Editing an antibody Fv against a bacterial nucleoside phosphorylase

The target is bacterial pyrimidine/purine nucleoside phosphorylase: MSDKFDNVSVGKKANVFFDGKCVSHSVFFPDGSRKTVGVILPGSQLTFNVGAPELMEITSGTCDVKIAGEAAFKTYTAGTSFKVAENGSFDIHAKDEVNYVCSFG

The starting Fv, with its heavy chain (HC) and light chain (LC) each numbered sequentially: VH: EVKLQQSGAELVKPGASVKLSCTASGFTFTNSYMHWVKQRPGQGLEWIGRIYPGSGSTKYDPKFQGKATITVDMYSNIAYLRLTSLTSEDTAVYYCGRSVGGGPINLWGAGTTVTVSS VL: DIELTQSPSSVPVTLGESVSISCRSSTSLLEDDNYSPLYWFLQRPGQSPQLLIYYATLRFSGVSDRFSGSGSGTDFTLRISRVEAGDFGVYYCLQGYYFPYTFGSGTKLEIK

Folding the sequences together gives this model.
Amino acid sequence: MSDKFDNVSVGKKANVFFDGKCVSHSVFFPDGSRKTVGVILPGSQLTFNVGAPELMEITSGTCDVKIAGEAAFKTYTAGTSFKVAENGSFDIHAKDEVNYVCSFG
Amino acid sequence: EVKLQQSGAELVKPGASVKLSCTASGFTFTNSYMHWVKQRPGQGLEWIGRIYPGSGSTKYDPKFQGKATITVDMYSNIAYLRLTSLTSEDTAVYYCGRSVGGGPINLWGAGTTVTVSS
Amino acid sequence: DIELTQSPSSVPVTLGESVSISCRSSTSLLEDDNYSPLYWFLQRPGQSPQLLIYYATLRFSGVSDRFSGSGSGTDFTLRISRVEAGDFGVYYCLQGYYFPYTFGSGTKLEIK
């Protein structure tokens, strides 16, 4: 997995969630698609509700994630990912600084 | 060359079914969404639904549930739209379109005209 | 279903003039991030639609800088500077966030 995206446009205004515990920027690709690149601060325990389906790729750090409808939290580290269905939700507990890439649709 | 090639015009009788095709070339078919859009004569655009060829997953406008079925042939890179129980209200141009990564439809076919006539 | 109401329904324009077209959504299209999945298309007579603007404000590759999009949430505008002969046709907005995806009612740009 590459450490960077090439030939993209970046939204200058950050997306700020949960009083700054999660911050991301939107990244726009030449084919018209969008992803977000973000960070969740250590010790955060957050619940995200999603509209469109999402793929969450963890690029650094360690977190525990429970997707709504599943029985238990699972641990995710760098190089691992999880999917959230349309109109779904997930709880994420960041054990340290967690960096991620979120893809939509 | 990136393109979508649609099948030719159809003249069909009420009550029949028709299957339209949209052949994709020049891009990775399995990583794209394929959409179908209806346009009645002199009217606006209506989104019918989409399919993700990589998984076969579909979404439809509820107005077209039971009327329209979207499928793919992964080996030939073809998306299909099947319309059943045709009535005069199904007379329209049907477009296929492609989107990537949750983005907009950024590539369109030329459209297929379906005429439902008694 | 989300309704997208476009205004005006048609507008006569002289070549070289500028024009603005409105699209109003019945529901806010602003996600938790700062972007609205609202897209603009041009359909020239006898042709399939062509993407102009995506995410309300971003110009698609190859689209003239005479086209610009603005707005977020419920109110969106497409601006066309120095209208050329190739700009005449019907303009549609499309929302791509809530299923089912819905097109606006259309705005016809015609020669005055």
């Amino acid at each position: 997995m590459s450490d960077k995206f090439d030939n993209v446009s970046v939204g200058k205004k950050a997306n700020v969630f949960f009083d700054g515990k999660c911050v991301s920027h939107s990244v726009f690709f030449p084919d018209g698609s969008r992803k977000t690149v973000g960070v969740i601060l250590p010790g955060s325990q957050l619940t995200f509700n999603v509209g469109a389906p999402e793929l969450m790729e963890i690029t650094s750090g360690t977190c525990d994630v429970k997707i709504a409808g599943e029985a238990a939290f699972k641990t995710y580290t760098a190089g691992t990912s999880f999917k959230v269905a349309e109109n779904g939700s997930f709880d994420i507990h960041a054990k340290d600084e967690v960096n991620y890439v979120c893809s939509f649709g | 060359e990136v393109k979508l090639q649609q099948s030719g015009a159809e003249l069909v009788k009420p009550g029949a079914s028709v299957k339209l095709s949209c052949t994709a070339s020049g891009f990775t078919f399995t990583n794209s969404y394929m959409h179908w859009v209806k346009q009645r004569p002199g009217q606006g655009l209506e989104w019918i639904g989409r399919i993700y060829p990589g998984s076969g997953s579909t979404k439809y406008d509820p107005k077209f549930q039971g009327k329209a079925t979207i499928t793919v042939d992964m080996y030939s890179n073809i998306a299909y739209l099947r319309l059943t129980s045709l009535t005069s209200e199904d007379t329209a141009v049907y477009y296929c379109g492609r989107s990537v990564g949750g983005g907009p439809i950024n590539l369109w076919g030329a459209g297929t005209t379906v005429t439902v006539s008694s | 279903d989300i309704e997208l109401t476009q205004s005006p329904s048609s507008v006569p324009v002289t070549l070289g003039e500028s024009v603005s077209i409105s699209c109003r959504s019945s529901t806010s299209l602003l996600e938790d991030d700062n972007y609205s999945p609202l897209y603009w298309f041009l359909q020239r007579p006898g042709q399939s639609p062509q993407l102009l603007i995506y995410y309300a404000t971003l110009r698609f590759s190859g689209v003239s800088d005479r086209f610009s999009g603005s707005g977020s949430g419920t109110d969106f505008t497409l601006r066309i500077s120095r209208v050329e002969a190739g700009d005449f046709g019907v303009y549609y907005c499309l929302q791509g966030y809530y299923f089912p995806y819905t097109f606006g009612s259309g705005t016809k740009l015609e020669i005055k």

Every structure here is a prediction, and every statement about binding is computed from those structures rather than measured.

Round 1 tries HC I105M + LC L58K, and predicted binding is weaker than for the starting Fv, which remains the working design. LC L58, in CDR-L2, rests against target F28, while HC I105, in CDR-H3, has no consistent contact. The edited Fv cannot be placed reliably on the target. A charged lysine may be a poor substitute for leucine beside an aromatic ring, though the methionine could also contribute.

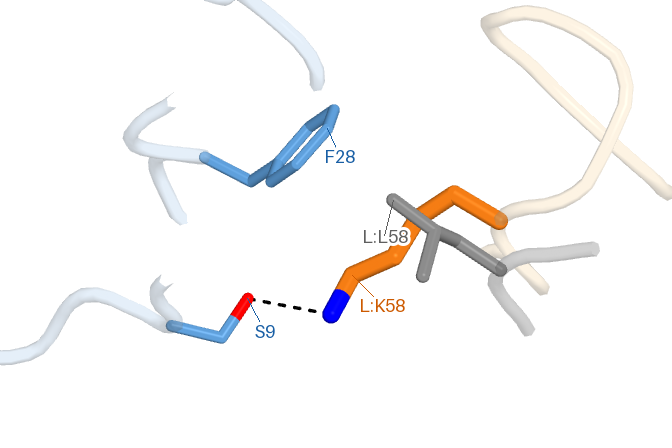
LC L58K near target S9 and F28, with the old side chain in gray, the new one in orange and target residues in blue. Here and below, any dashes link polar atoms that lie close in one sampled model; the discussion ignores those that don't recur across predictions.

Round 2 makes LC Y97F in CDR-L3, and predicted affinity is essentially unchanged. The tyrosine has no lasting contact, whereas the phenylalanine meets target G51 and forms a backbone hydrogen bond with target A52. Meanwhile, HC P104 loses its contact with target G32, so gain and loss may cancel. The edit is not kept.

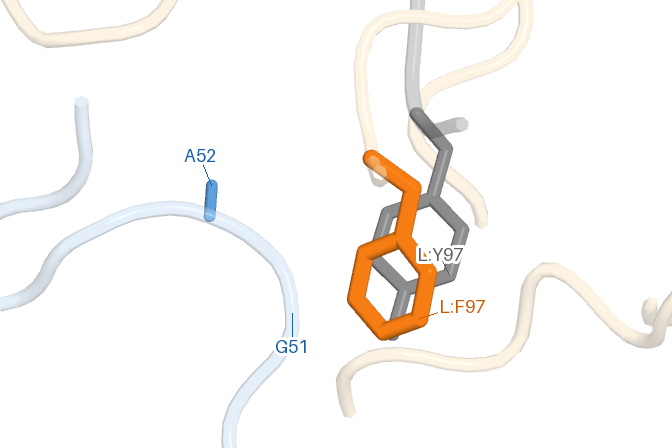
LC Y97F with target G51 and A52.

With HC N106A in CDR-H3, round 3 ranks about level with the working design. Alanine cannot supply the asparagine's hydrogen bond to the backbone of target D31, and elsewhere HC K59 comes against target E86. That bond appears either dispensable or readily compensated. The working design stays as it is.

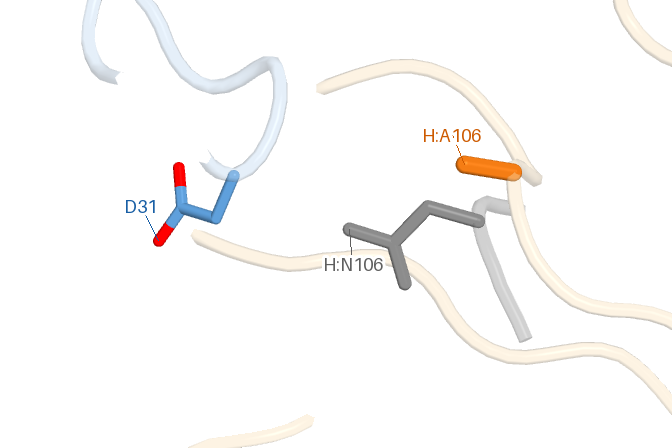
HC N106A with target D31.

Round 4 brings LC Y35I + S36N into CDR-L1, and predicted affinity rises sharply. LC Y35 lies against target G11, S26 and F28; the smaller isoleucine sits against target F28 and R34. LC position 36 has no stable contact before or after. Elsewhere, HC Y33 gains a hydrogen bond to target E86, and LC E31 loses its salt bridge to target R34. A compact hydrophobic side chain may fit better beside the phenylalanine ring and the arginine's aliphatic stem, but the two edits are not tested separately. Both enter the working design.

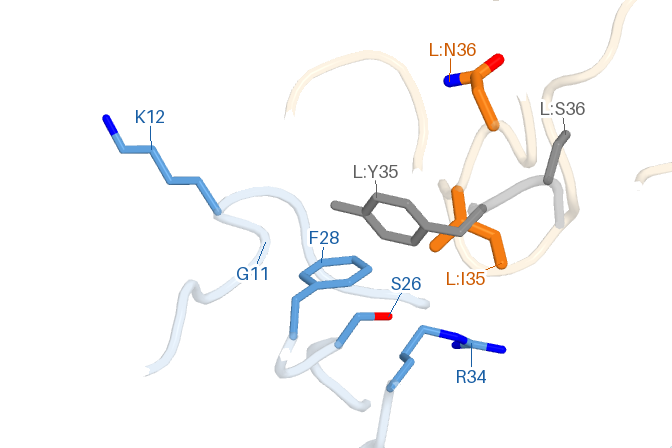
LC Y35I + S36N with target G11, K12, S26, F28 and R34.

In round 5, HC P104G makes predicted binding much weaker. This CDR-H3 proline only grazes target G32, yet the glycine variant has no dependable docked position. So light a contact hardly explains the loss. Proline restricts the backbone and glycine frees it, which suggests that the proline holds the loop in a useful shape. It stays.

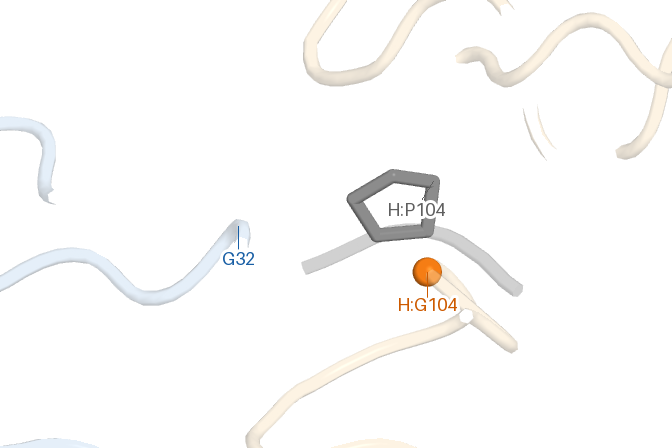
HC P104G with target G32.

Round 6 tests LC I35T + Y55G, and the design ranks far lower. Both original side chains, from CDR-L1 and CDR-L2 respectively, press on target F28 and R34, and without them the placement of the Fv becomes uncertain. Threonine adds polarity and glycine removes a whole ring, so together they probably strip hydrophobic cover from this patch. The pair is discarded.

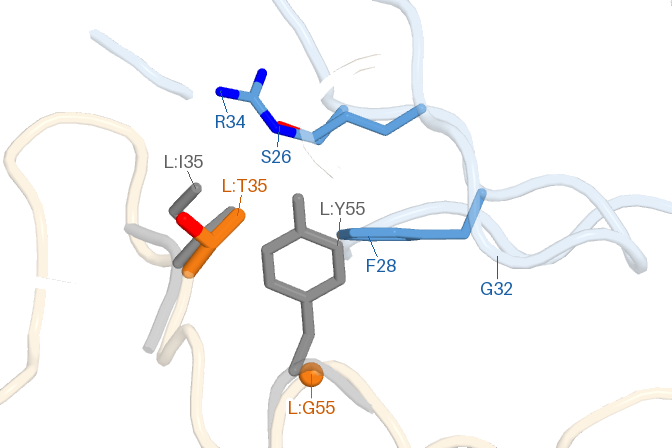
LC I35T + Y55G with target S26, F28, G32 and R34.

Round 7 puts LC D32R + N34G into CDR-L1, and predicted affinity falls steeply. The aspartate only brushes target F17, while the arginine lies against it and forms a salt bridge with target E54. However, LC N34 contacts target K13 and hydrogen bonds to target N15 and the A14 backbone, and glycine keeps just a faint touch on N15.

The heavy chain shifts too: HC Y33 trades its bond to target E86 for contact with target G105, HC V100 reaches target D31, and HC Y52 leaves target P53. Losing the asparagine's bonds plausibly outweighs the new salt bridge, although the charge reversal may itself be harmful. Neither edit is kept.

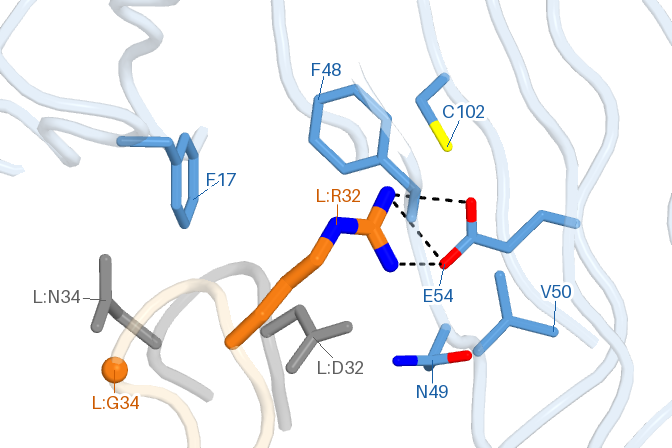
LC D32R + N34G, with the old binder laid onto the new pose, near target F17, F48, E54 and C102.

LC F99Y, in round 8, leaves predicted binding about the same. Neither ring at this CDR-L3 position engages the target consistently, so the added hydroxyl seems to have no partner there. The phenylalanine remains.

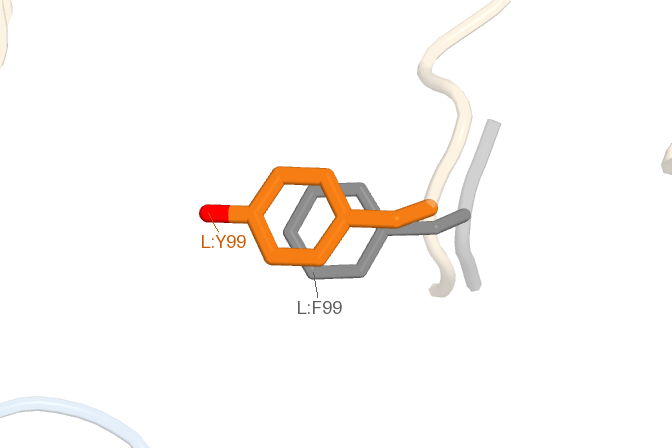
LC F99Y, with no target residue close enough to draw.

Round 9 combines HC P104L + LC D33N, and predicted binding is far weaker. LC D33, in CDR-L1, sits against target N15 and forms a salt bridge with target R34; the variant yields no trustworthy complex. Asparagine keeps the aspartate's size but lacks its charge, and leucine, like glycine earlier, lacks proline's backbone constraint. Either loss could account for the result, and both edits are dropped.

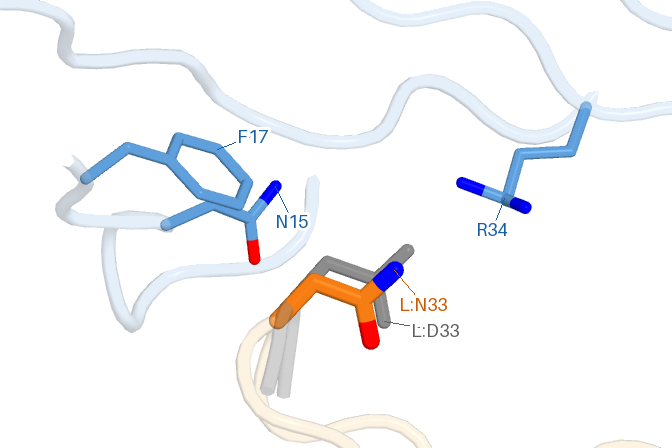
LC D33N with target N15, F17 and R34.

Round 10 changes CDR-L2 with LC L58I + F60I, and the design ranks much lower. LC position 58 still meets target F28. At LC position 60, the ring's packing against target D31 gives way to glancing contacts with target P30, D31 and G32. The contacts point toward the lost ring, though the altered branching at position 58 may matter as well. The working design is unchanged.

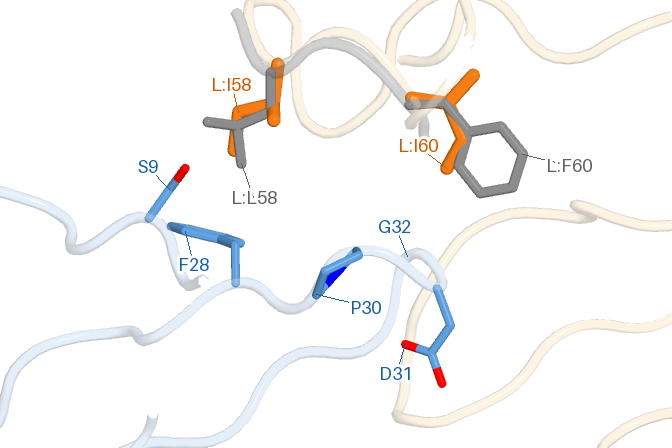
LC L58I + F60I with target S9, F28, P30, D31 and G32.

Round 11 tries LC Y54F + Y97K, and predicted binding is stronger. The framework residue LC Y54 contacts target G32 and hydrogen bonds to the backbone of target F29. Phenylalanine gives up that bond but touches both target F28 and G32, and LC S61 gains a backbone hydrogen bond with target P30. LC position 97 has no regular contact as either residue. Removing the hydroxyl may let the ring settle differently, but an indirect effect of the lysine cannot be excluded. Both edits are carried forward.

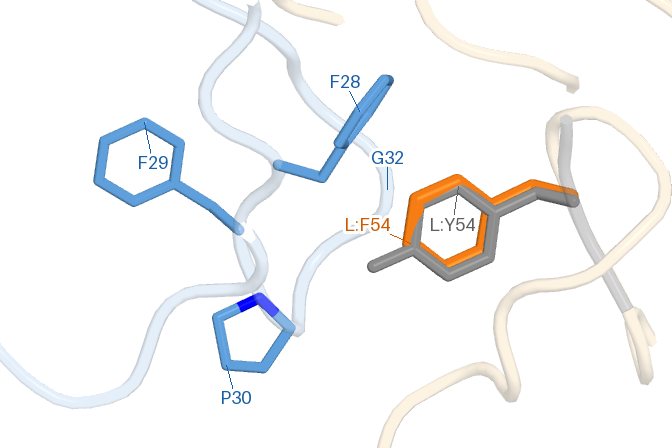
LC Y54F with target F28, F29, P30 and G32.

After HC Y52Q in round 12, predicted affinity holds roughly steady. The CDR-H2 tyrosine lies against target P53 and G105 and bonds to the G105 backbone, whereas glutamine scarcely reaches G105. Hydrogen bonds from HC Y33 and S57 to target E86, and from LC S61 to target P30, also disappear. New contacts of HC Y33 with target G105 and HC V100 with target D31 may compensate. The edit is not adopted.

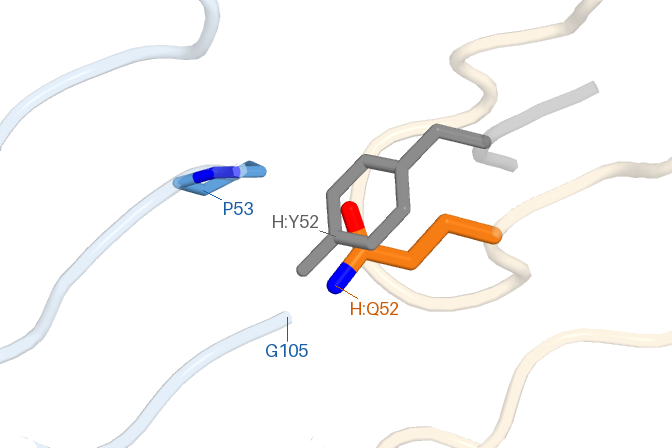
HC Y52Q with target P53 and G105.

Round 13 makes LC F60V alone, and predicted affinity falls. Valine loses the packing against target D31 and only skims target P30. Together with the isoleucine in round 10, this suggests that smaller branched side chains cannot match the reach and flat surface of the ring. LC F60 stays.

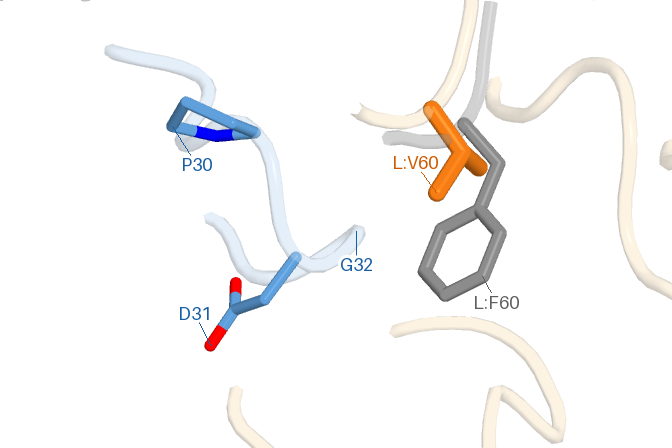
LC F60V with target P30, D31 and G32.

In round 14, HC Y33T in CDR-H1 ranks higher. The tyrosine touches and hydrogen bonds to target E86, while threonine makes no persistent contact. Around it, HC Y52 gains contact with target E86, HC V100 meets target D31, and HC G102 forms a backbone hydrogen bond with target F104. The bonds from HC Y52 to target G105 and LC S61 to target P30 are lost. The benefit seems indirect, perhaps because removing bulk lets neighboring loops settle against the target. The edit joins the working design.

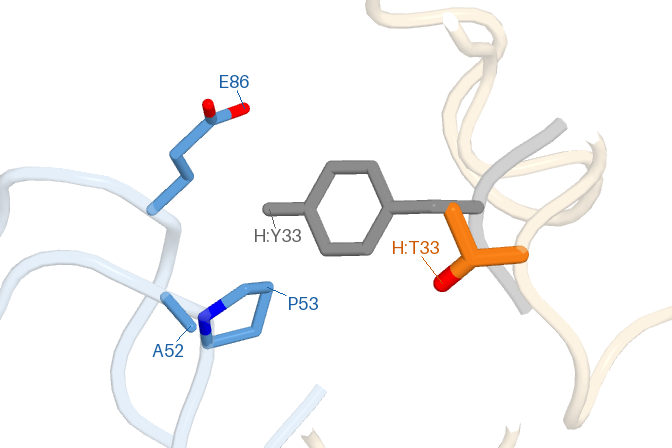
HC Y33T with target A52, P53 and E86.

Round 15 pairs HC N106R + LC F54T, and predicted binding is much weaker. Arginine keeps the hydrogen bond to the backbone of target D31 and adds packing there. Threonine, however, loses the ring's contact with target G32, and HC P104 also parts from G32. Uncovering this glycine is a plausible cause, though the bulky arginine may share responsibility. The pair is set aside.

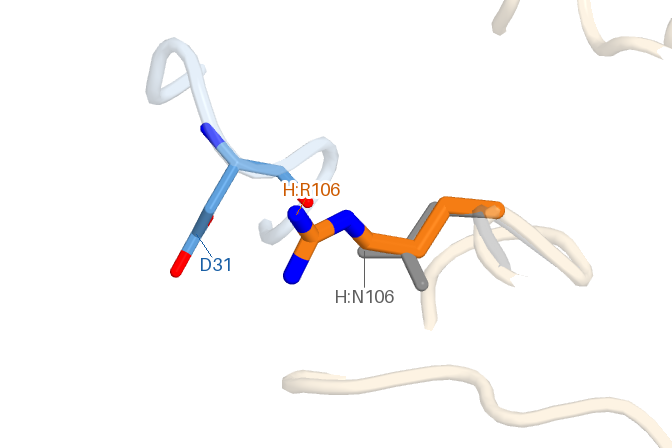
HC N106R with target D31.

The best design overall comes from round 14 and carries HC Y33T with LC Y35I + S36N + Y54F + Y97K. It ranks far higher than the start, and its interface is predicted with confidence.

Its sequence is: VH: EVKLQQSGAELVKPGASVKLSCTASGFTFTNSTMHWVKQRPGQGLEWIGRIYPGSGSTKYDPKFQGKATITVDMYSNIAYLRLTSLTSEDTAVYYCGRSVGGGPINLWGAGTTVTVSS VL: DIELTQSPSSVPVTLGESVSISCRSSTSLLEDDNINPLYWFLQRPGQSPQLLIFYATLRFSGVSDRFSGSGSGTDFTLRISRVEAGDFGVYYCLQGKYFPYTFGSGTKLEIK

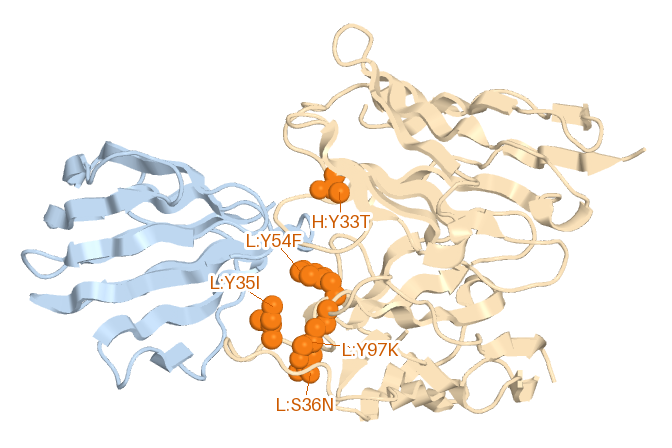
The whole final complex, with the target in pale blue, the binder in pale orange and side chains that differ from the start as orange spheres.

Against this target, the predictions favor hydrophobic cover over the strand residues F28, G32 and R34. In the best design, that comes from a compact isoleucine at LC 35, leucine at LC 58 and aromatic rings at LC 54 and 55, with another ring at LC 60 against target D31. They also favor keeping polar partners alongside: an acidic LC D33 for target R34, and the amide of LC N34 for target N15 and the A14 backbone. Most of these preferences are inferred from paired edits, while that for LC F60 is tested alone.

On the heavy chain, the predictions favor proline at 104 and the smaller threonine over tyrosine at 33, leaving HC R50, Y52 and S57 to engage target E86 while the backbones of HC G101 and G102 bond to target R34 and F104. Glutamine at HC 52, alanine at HC 106 and tyrosine at LC 99 are tolerated without predicted gain. The changes to avoid are replacing the CDR-H3 proline, shrinking the light chain's contacting rings at 54, 55 and 60, and, more tentatively, adding charge or polarity beside target F28 or removing the polar contacts of LC D33 and N34.